Researcher: An arginine on one helix of the target, a putative repressor of flagellae from Gammaproteobacteria, is surrounded by a nanobody's CDR3 loop.

The target sequence is: MTIGENIKLKRKSLGMTRSELIDRSGVSTAQLSRMERGEQNNPNLETLVAISTALNTSIDEIVFGEQSTSSIYLSKTIDTLPIDKKTFIKEVIKMAVMISSSENLENGLKEKKKQG

The starting nanobody is: QVQLQESGGGLVQAGGSLRLSCAASGSNFGDSDLGWYRQAPGKQRELLASIFSSGTTYYADSVKDRFTISRDNAKNTVYLQINSLKPEDTAVYYCNSEYTDPSYGQYNYWGQGTQVTVSS

How do they meet?

Modeller: Every structure and binding effect described here is computed, not measured. Numbering runs sequentially along each chain, with no antibody scheme. That arginine is target Arg18, and CDR3 also reaches target Arg11, Lys12 and Arg37. CDR2 lies against target Met1, Glu5, Lys8 and Leu9. Each variant is compared with the parent sequence, the best nanobody so far.

Researcher: What does F52K in CDR2 do?

Modeller: It is predicted to weaken binding greatly. Binder Phe52 rests against target Met1, Glu5 and Lys8, whereas the variant has no reliable placement. Lysine probably gives up useful ring packing while bringing positive charge near target Lys8.

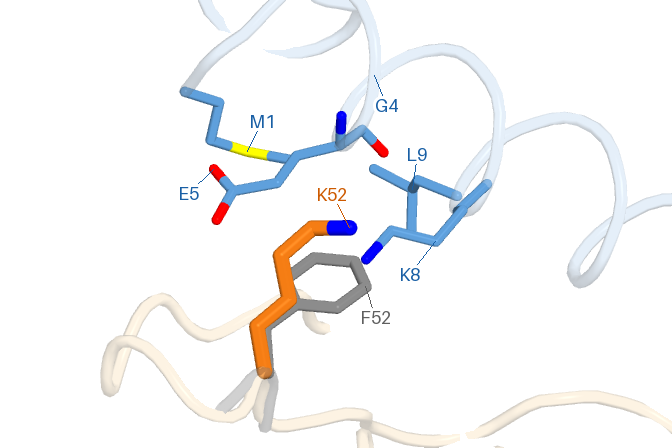
F52K is overlaid on the parent's pose near target Met1, Glu5, Lys8 and Leu9, with the old side chain gray, the new one orange and target residues blue. Only one of the repeated predictions is pictured each time, with dashes for its possible hydrogen bonds; only those that persist from model to model count as bonds in the text.

Researcher: What about D33Y in CDR1 with F52G, T56N and Y58L in CDR2?

Modeller: Predicted affinity decreases sharply, and the binding geometry becomes uncertain. The swaps remove binder Asp33, which forms a salt bridge with target Lys8, and alter three side chains covering the target patch from Met1 to Leu9. No single swap can be blamed.

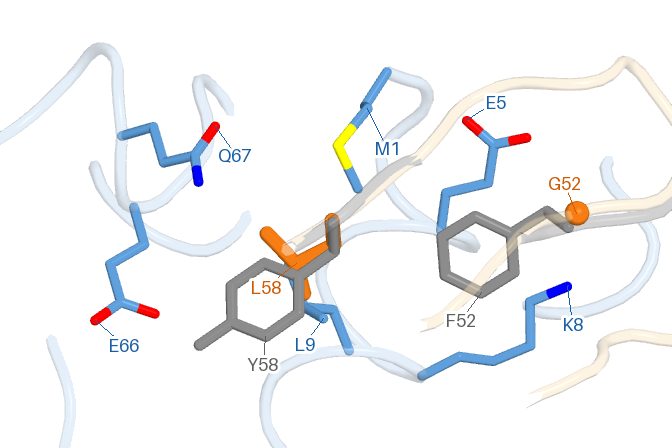
Y58L and F52G are overlaid on the parent's pose near target Met1, Glu5, Lys8 and Leu9.

Researcher: And Y104K in CDR3?

Modeller: The calculation disfavors it. Binder Tyr104 lies across target Ala30, Ser33, Arg34 and Arg37, and hydrogen-bonds to target Glu39 and, through the backbone, Arg18. Lysine keeps no lasting contact, plausibly because a flexible cation suits this arginine-rich surface poorly.

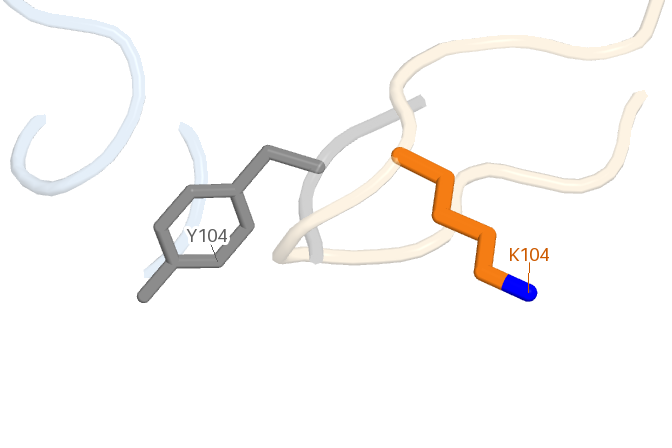
Y104K is shown with the old binder overlaid on the new pose and no target residue near enough to draw.

Researcher: Suppose S54L in CDR2 joins N96H, P102G and Y104D in CDR3?

Modeller: That variant is strongly disfavored by the calculation, which finds no dependable pose. It gives up the Tyr104 ring and the binder Ser54 hydroxyl that bonds to target Glu5. Binder Asn96 and Pro102 only graze the target, though their swaps may also contribute.

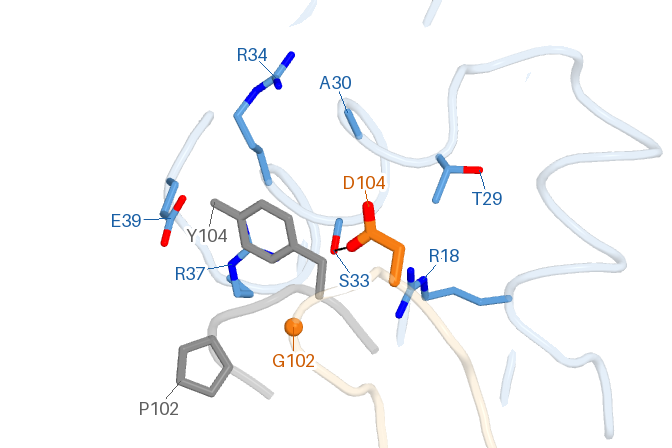
Y104D and P102G are shown with target Arg18, Ser33, Arg34 and Arg37.

Researcher: How do F52W, S54L, E98W and G105Q fare together?

Modeller: They are predicted to weaken binding severely, leaving no trustworthy arrangement. Two CDR2 contacts with target Glu5 change, and CDR3 loses Glu98, which pairs with target Arg11 and Lys12. Lost charge pairing and added bulk are both possible causes.

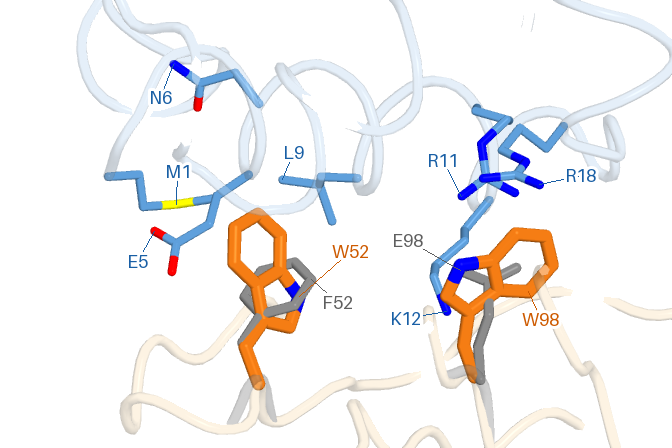
F52W and E98W are overlaid on the parent's pose near target Met1, Glu5, Arg11 and Lys12.

Researcher: What happens with Q106N in CDR3?

Modeller: Predicted affinity increases, and this becomes the parent sequence. The shorter amide still leans on target Arg18 but loses its hydrogen bond there, while binder Tyr104 loses contacts with target Arg37 and Glu39. Binder Glu98 no longer sits close to target Glu36, which may ease repulsion, but the contacts do not clearly explain the gain.

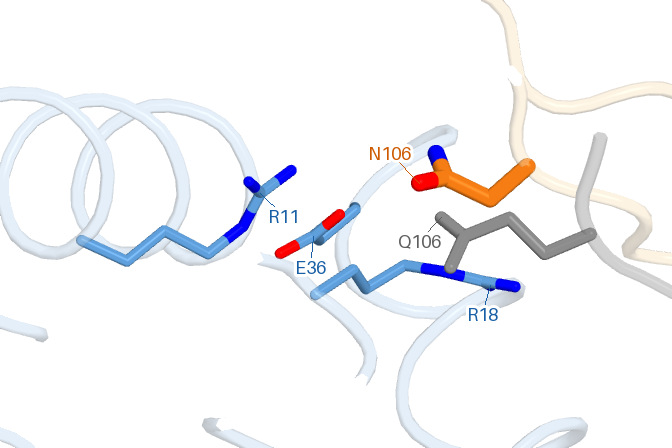
Q106N is shown with target Arg11, Arg18 and Glu36.

Researcher: And E98I, in the same loop?

Modeller: The calculation disfavors it heavily. Glutamate forms salt bridges with target Arg11 and Lys12; with isoleucine, the nanobody cannot be placed reliably. This lone swap suggests that the basic pair needs an acidic partner.

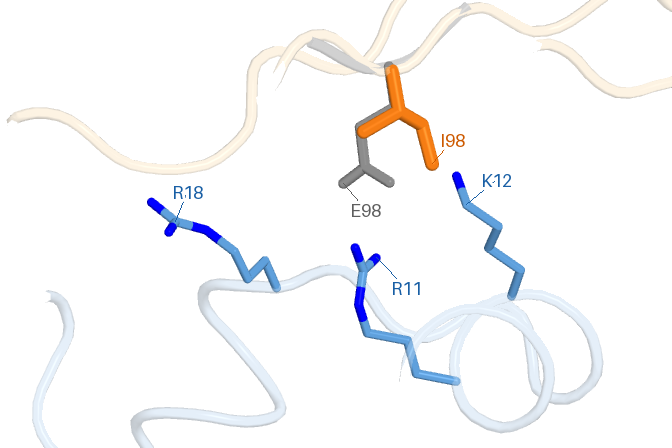
E98I is overlaid on the parent's pose near target Arg11, Lys12 and Arg18.

Researcher: What does T56S in CDR2 do?

Modeller: It is predicted to strengthen binding and joins the parent sequence. Serine keeps the hydrogen bond to target Glu5 but sheds threonine's packing against that residue and target Met1. Binder Asp101 and Tyr104 also regain contacts with target Arg37. The hydroxyl seems sufficient, and dropping the methyl may let the nanobody settle better.

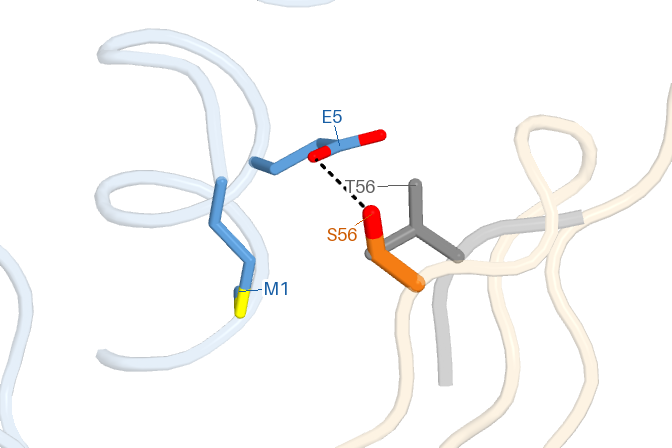
T56S is shown with target Met1 and Glu5.

Researcher: What about F52Y with T100S, D101Y and Y104W in CDR3?

Modeller: Predicted affinity decreases steeply, with no convincing pose. In the parent sequence, all three CDR3 residues contact target Arg37, and binder Phe52 now also reaches target Leu9. Keeping positions 52 and 104 aromatic is not enough here, although the individual effects cannot be separated.

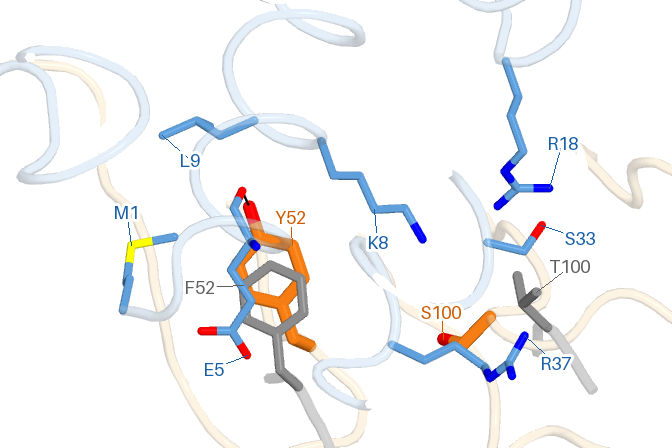
F52Y and T100S are shown with target Met1, Glu5, Arg18 and Arg37.

Researcher: And Y58F, T100V, P102E and N106L?

Modeller: This set is predicted to weaken binding greatly. Binder Phe58 keeps target Leu9 but loses Gln67, and binder Glu102 only brushes target Arg37, where proline rested. Binder Val100 and Leu106 add packing on target Ser33 and Thr29, respectively, while a backbone bond from binder Tyr104 shifts from target Arg18 to Ser33. These mixed changes do not readily explain so large a loss.

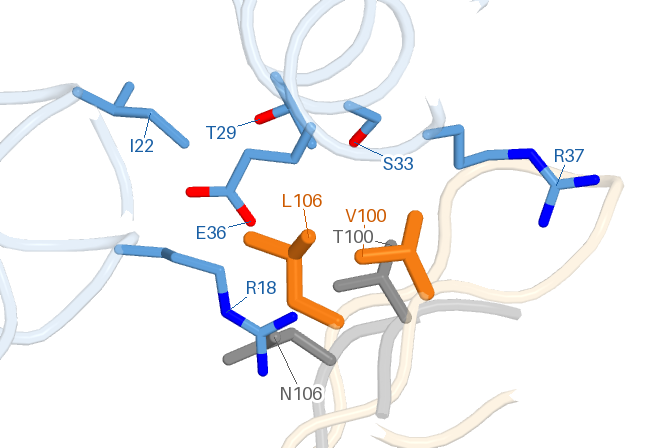
T100V and N106L are shown with target Arg18, Thr29, Ser33 and Arg37.

Researcher: How does Y58W fare?

Modeller: Predicted affinity is essentially unchanged, so the parent sequence stays. Tryptophan still covers target Leu9 and trades packing on target Gln67 for a hydrogen bond to target Glu66, apparently an even exchange.

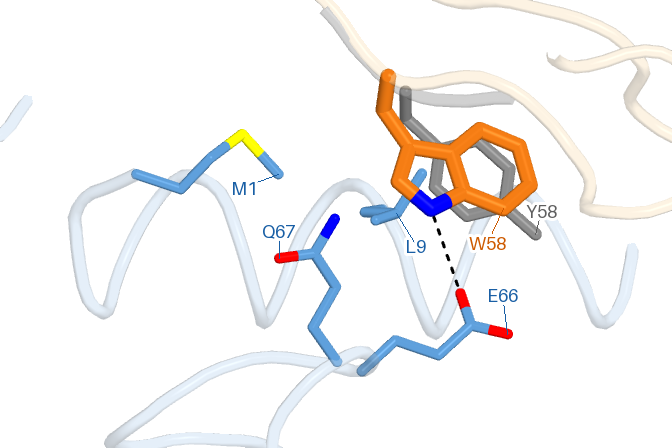
Y58W is shown with target Leu9, Glu66 and Gln67.

Researcher: What about F52L?

Modeller: It brings a large decrease in predicted affinity. Phenylalanine spans target Met1, Glu5, Lys8 and Leu9, but leucine reaches only Glu5, and binder Asp101 loses its backbone bond to target Arg37. Hydrophobicity without the ring's shape appears insufficient.

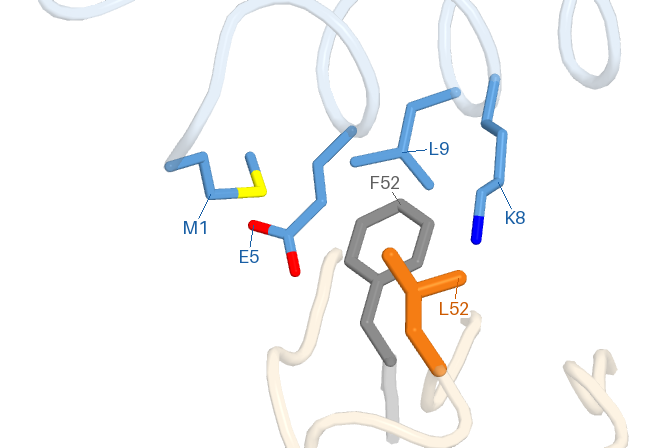
F52L is shown with target Met1, Glu5, Lys8 and Leu9.

Researcher: And P102E alone?

Modeller: The calculation has no real preference, and the parent sequence is kept. Proline rests on target Arg37, while glutamate hardly reaches it despite the opposite charge. That proline contact seems dispensable.

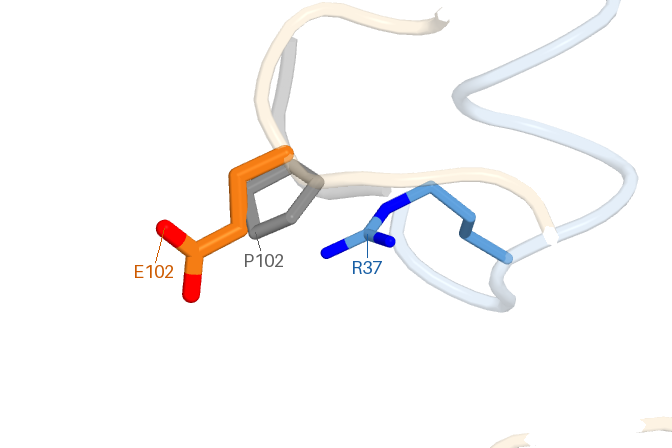
P102E is shown with target Arg37.

Researcher: What does F52H do?

Modeller: It is strongly disfavored by the calculation. Phenylalanine's fit against target Met1, Glu5, Lys8 and Leu9 gives way to an uncertain pose. Histidine's ring is probably too small and polar for this patch.

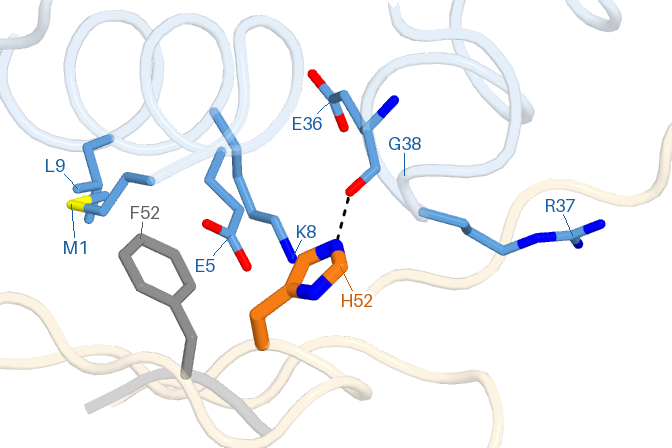
F52H is shown with target Met1, Glu5, Lys8 and Leu9.

Researcher: Suppose Y58W comes with P102E, G105E and N108D in CDR3?

Modeller: The combination is predicted to strengthen binding, and all four swaps enter the parent sequence. Binder Asp108 forms a salt bridge with target Lys12, where asparagine had no stable contact, and binder Asn96 gains a hydrogen bond to that lysine. Binder Trp58 bonds to target Glu66, while the new glutamates only skim target Arg37 and Arg18. Since Y58W and P102E are each neutral alone, the new bridge is a plausible contributor, but no variant isolates it.

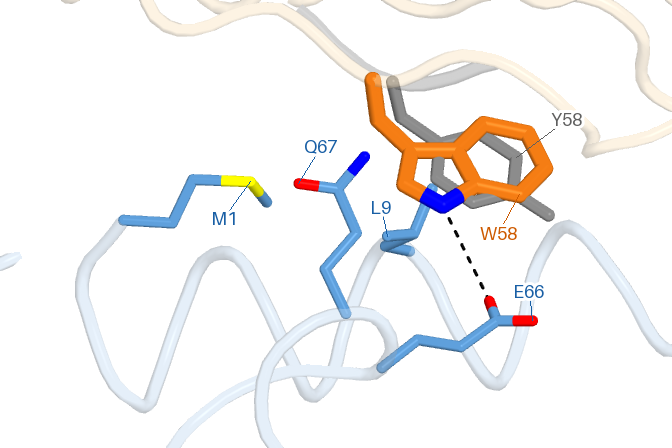
Y58W is shown with target Met1, Leu9, Glu66 and Gln67.

Researcher: How about D101S?

Modeller: Predicted affinity decreases, so aspartate stays. The backbone hydrogen bond moves from target Arg37 to Ser33, and binder Phe52 and Glu98 lose packing on target Leu9 and Lys8, respectively. New contacts, including a salt bridge from binder Glu102 to target Arg37, apparently do not compensate.

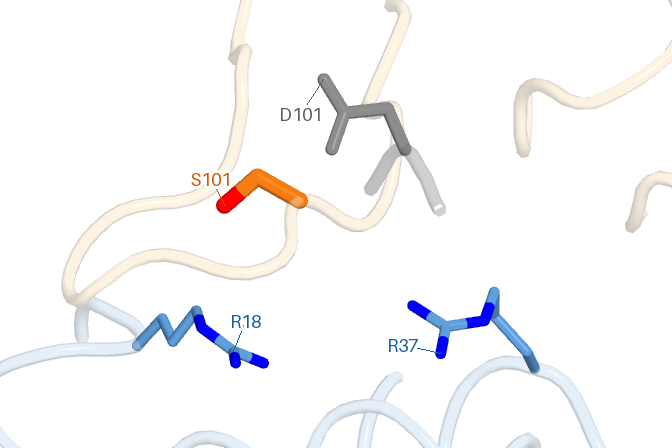
D101S is shown with target Arg18 and Arg37.

Researcher: And Y104T?

Modeller: This swap is disfavored by the calculation and is not kept. Threonine touches only target Ser33, losing tyrosine's contacts with target Arg18, Ala30, Arg34 and Arg37. Although binder Glu102 gains a salt bridge to target Arg37, the small side chain probably leaves too much of the helix uncovered.

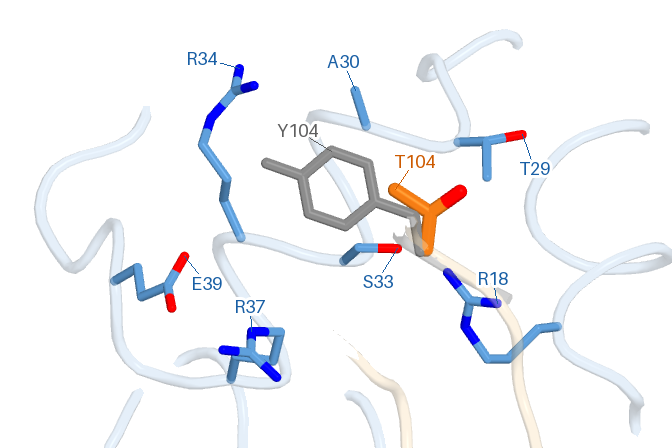
Y104T is shown with target Arg18, Ala30, Ser33, Arg34 and Arg37.

Researcher: Which design is best overall?

Modeller: The one carrying T56S, Y58W, P102E, G105E, Q106N and N108D. The calculation favors it far above the start and models its interface with confidence.

Its sequence is: QVQLQESGGGLVQAGGSLRLSCAASGSNFGDSDLGWYRQAPGKQRELLASIFSSGSTWYADSVKDRFTISRDNAKNTVYLQINSLKPEDTAVYYCNSEYTDESYENYDYWGQGTQVTVSS

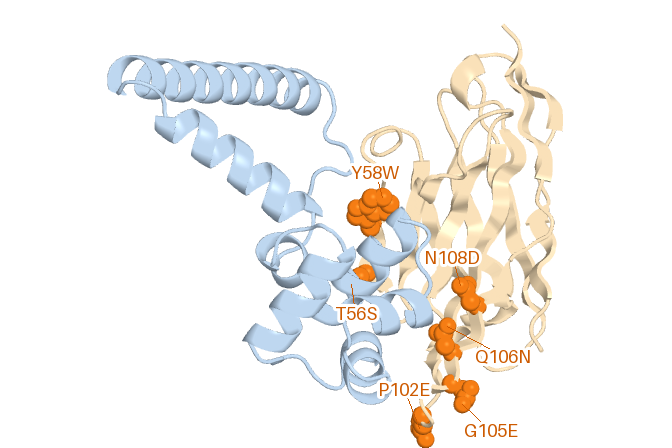
The whole final complex shows the target in pale blue, the binder in pale orange and side chains that differ from the start as orange spheres.

Researcher: What does this target want from a binder?

Modeller: The predictions favor two aromatic anchors supported by acidic side chains. Binder Phe52 covers the target patch of Met1, Glu5, Lys8 and Leu9, and binder Tyr104 lies along the target helix from Ala30 to Arg37. Binder Glu98 pairs with target Arg11 and Lys12. Binder Asp33 and Asp108 add bridges to target Lys8 and Lys12, though neither is examined alone.

Around these, the predictions favor serine at binder position 56 facing target Glu5, aspartate at 101 by target Arg37 and asparagine at 106 against target Arg18. Binder position 58 accepts tyrosine or tryptophan, and 102 proline or glutamate. The swaps to avoid, by the calculation, are lysine, leucine or histidine at 52, isoleucine at 98, and lysine or threonine at 104.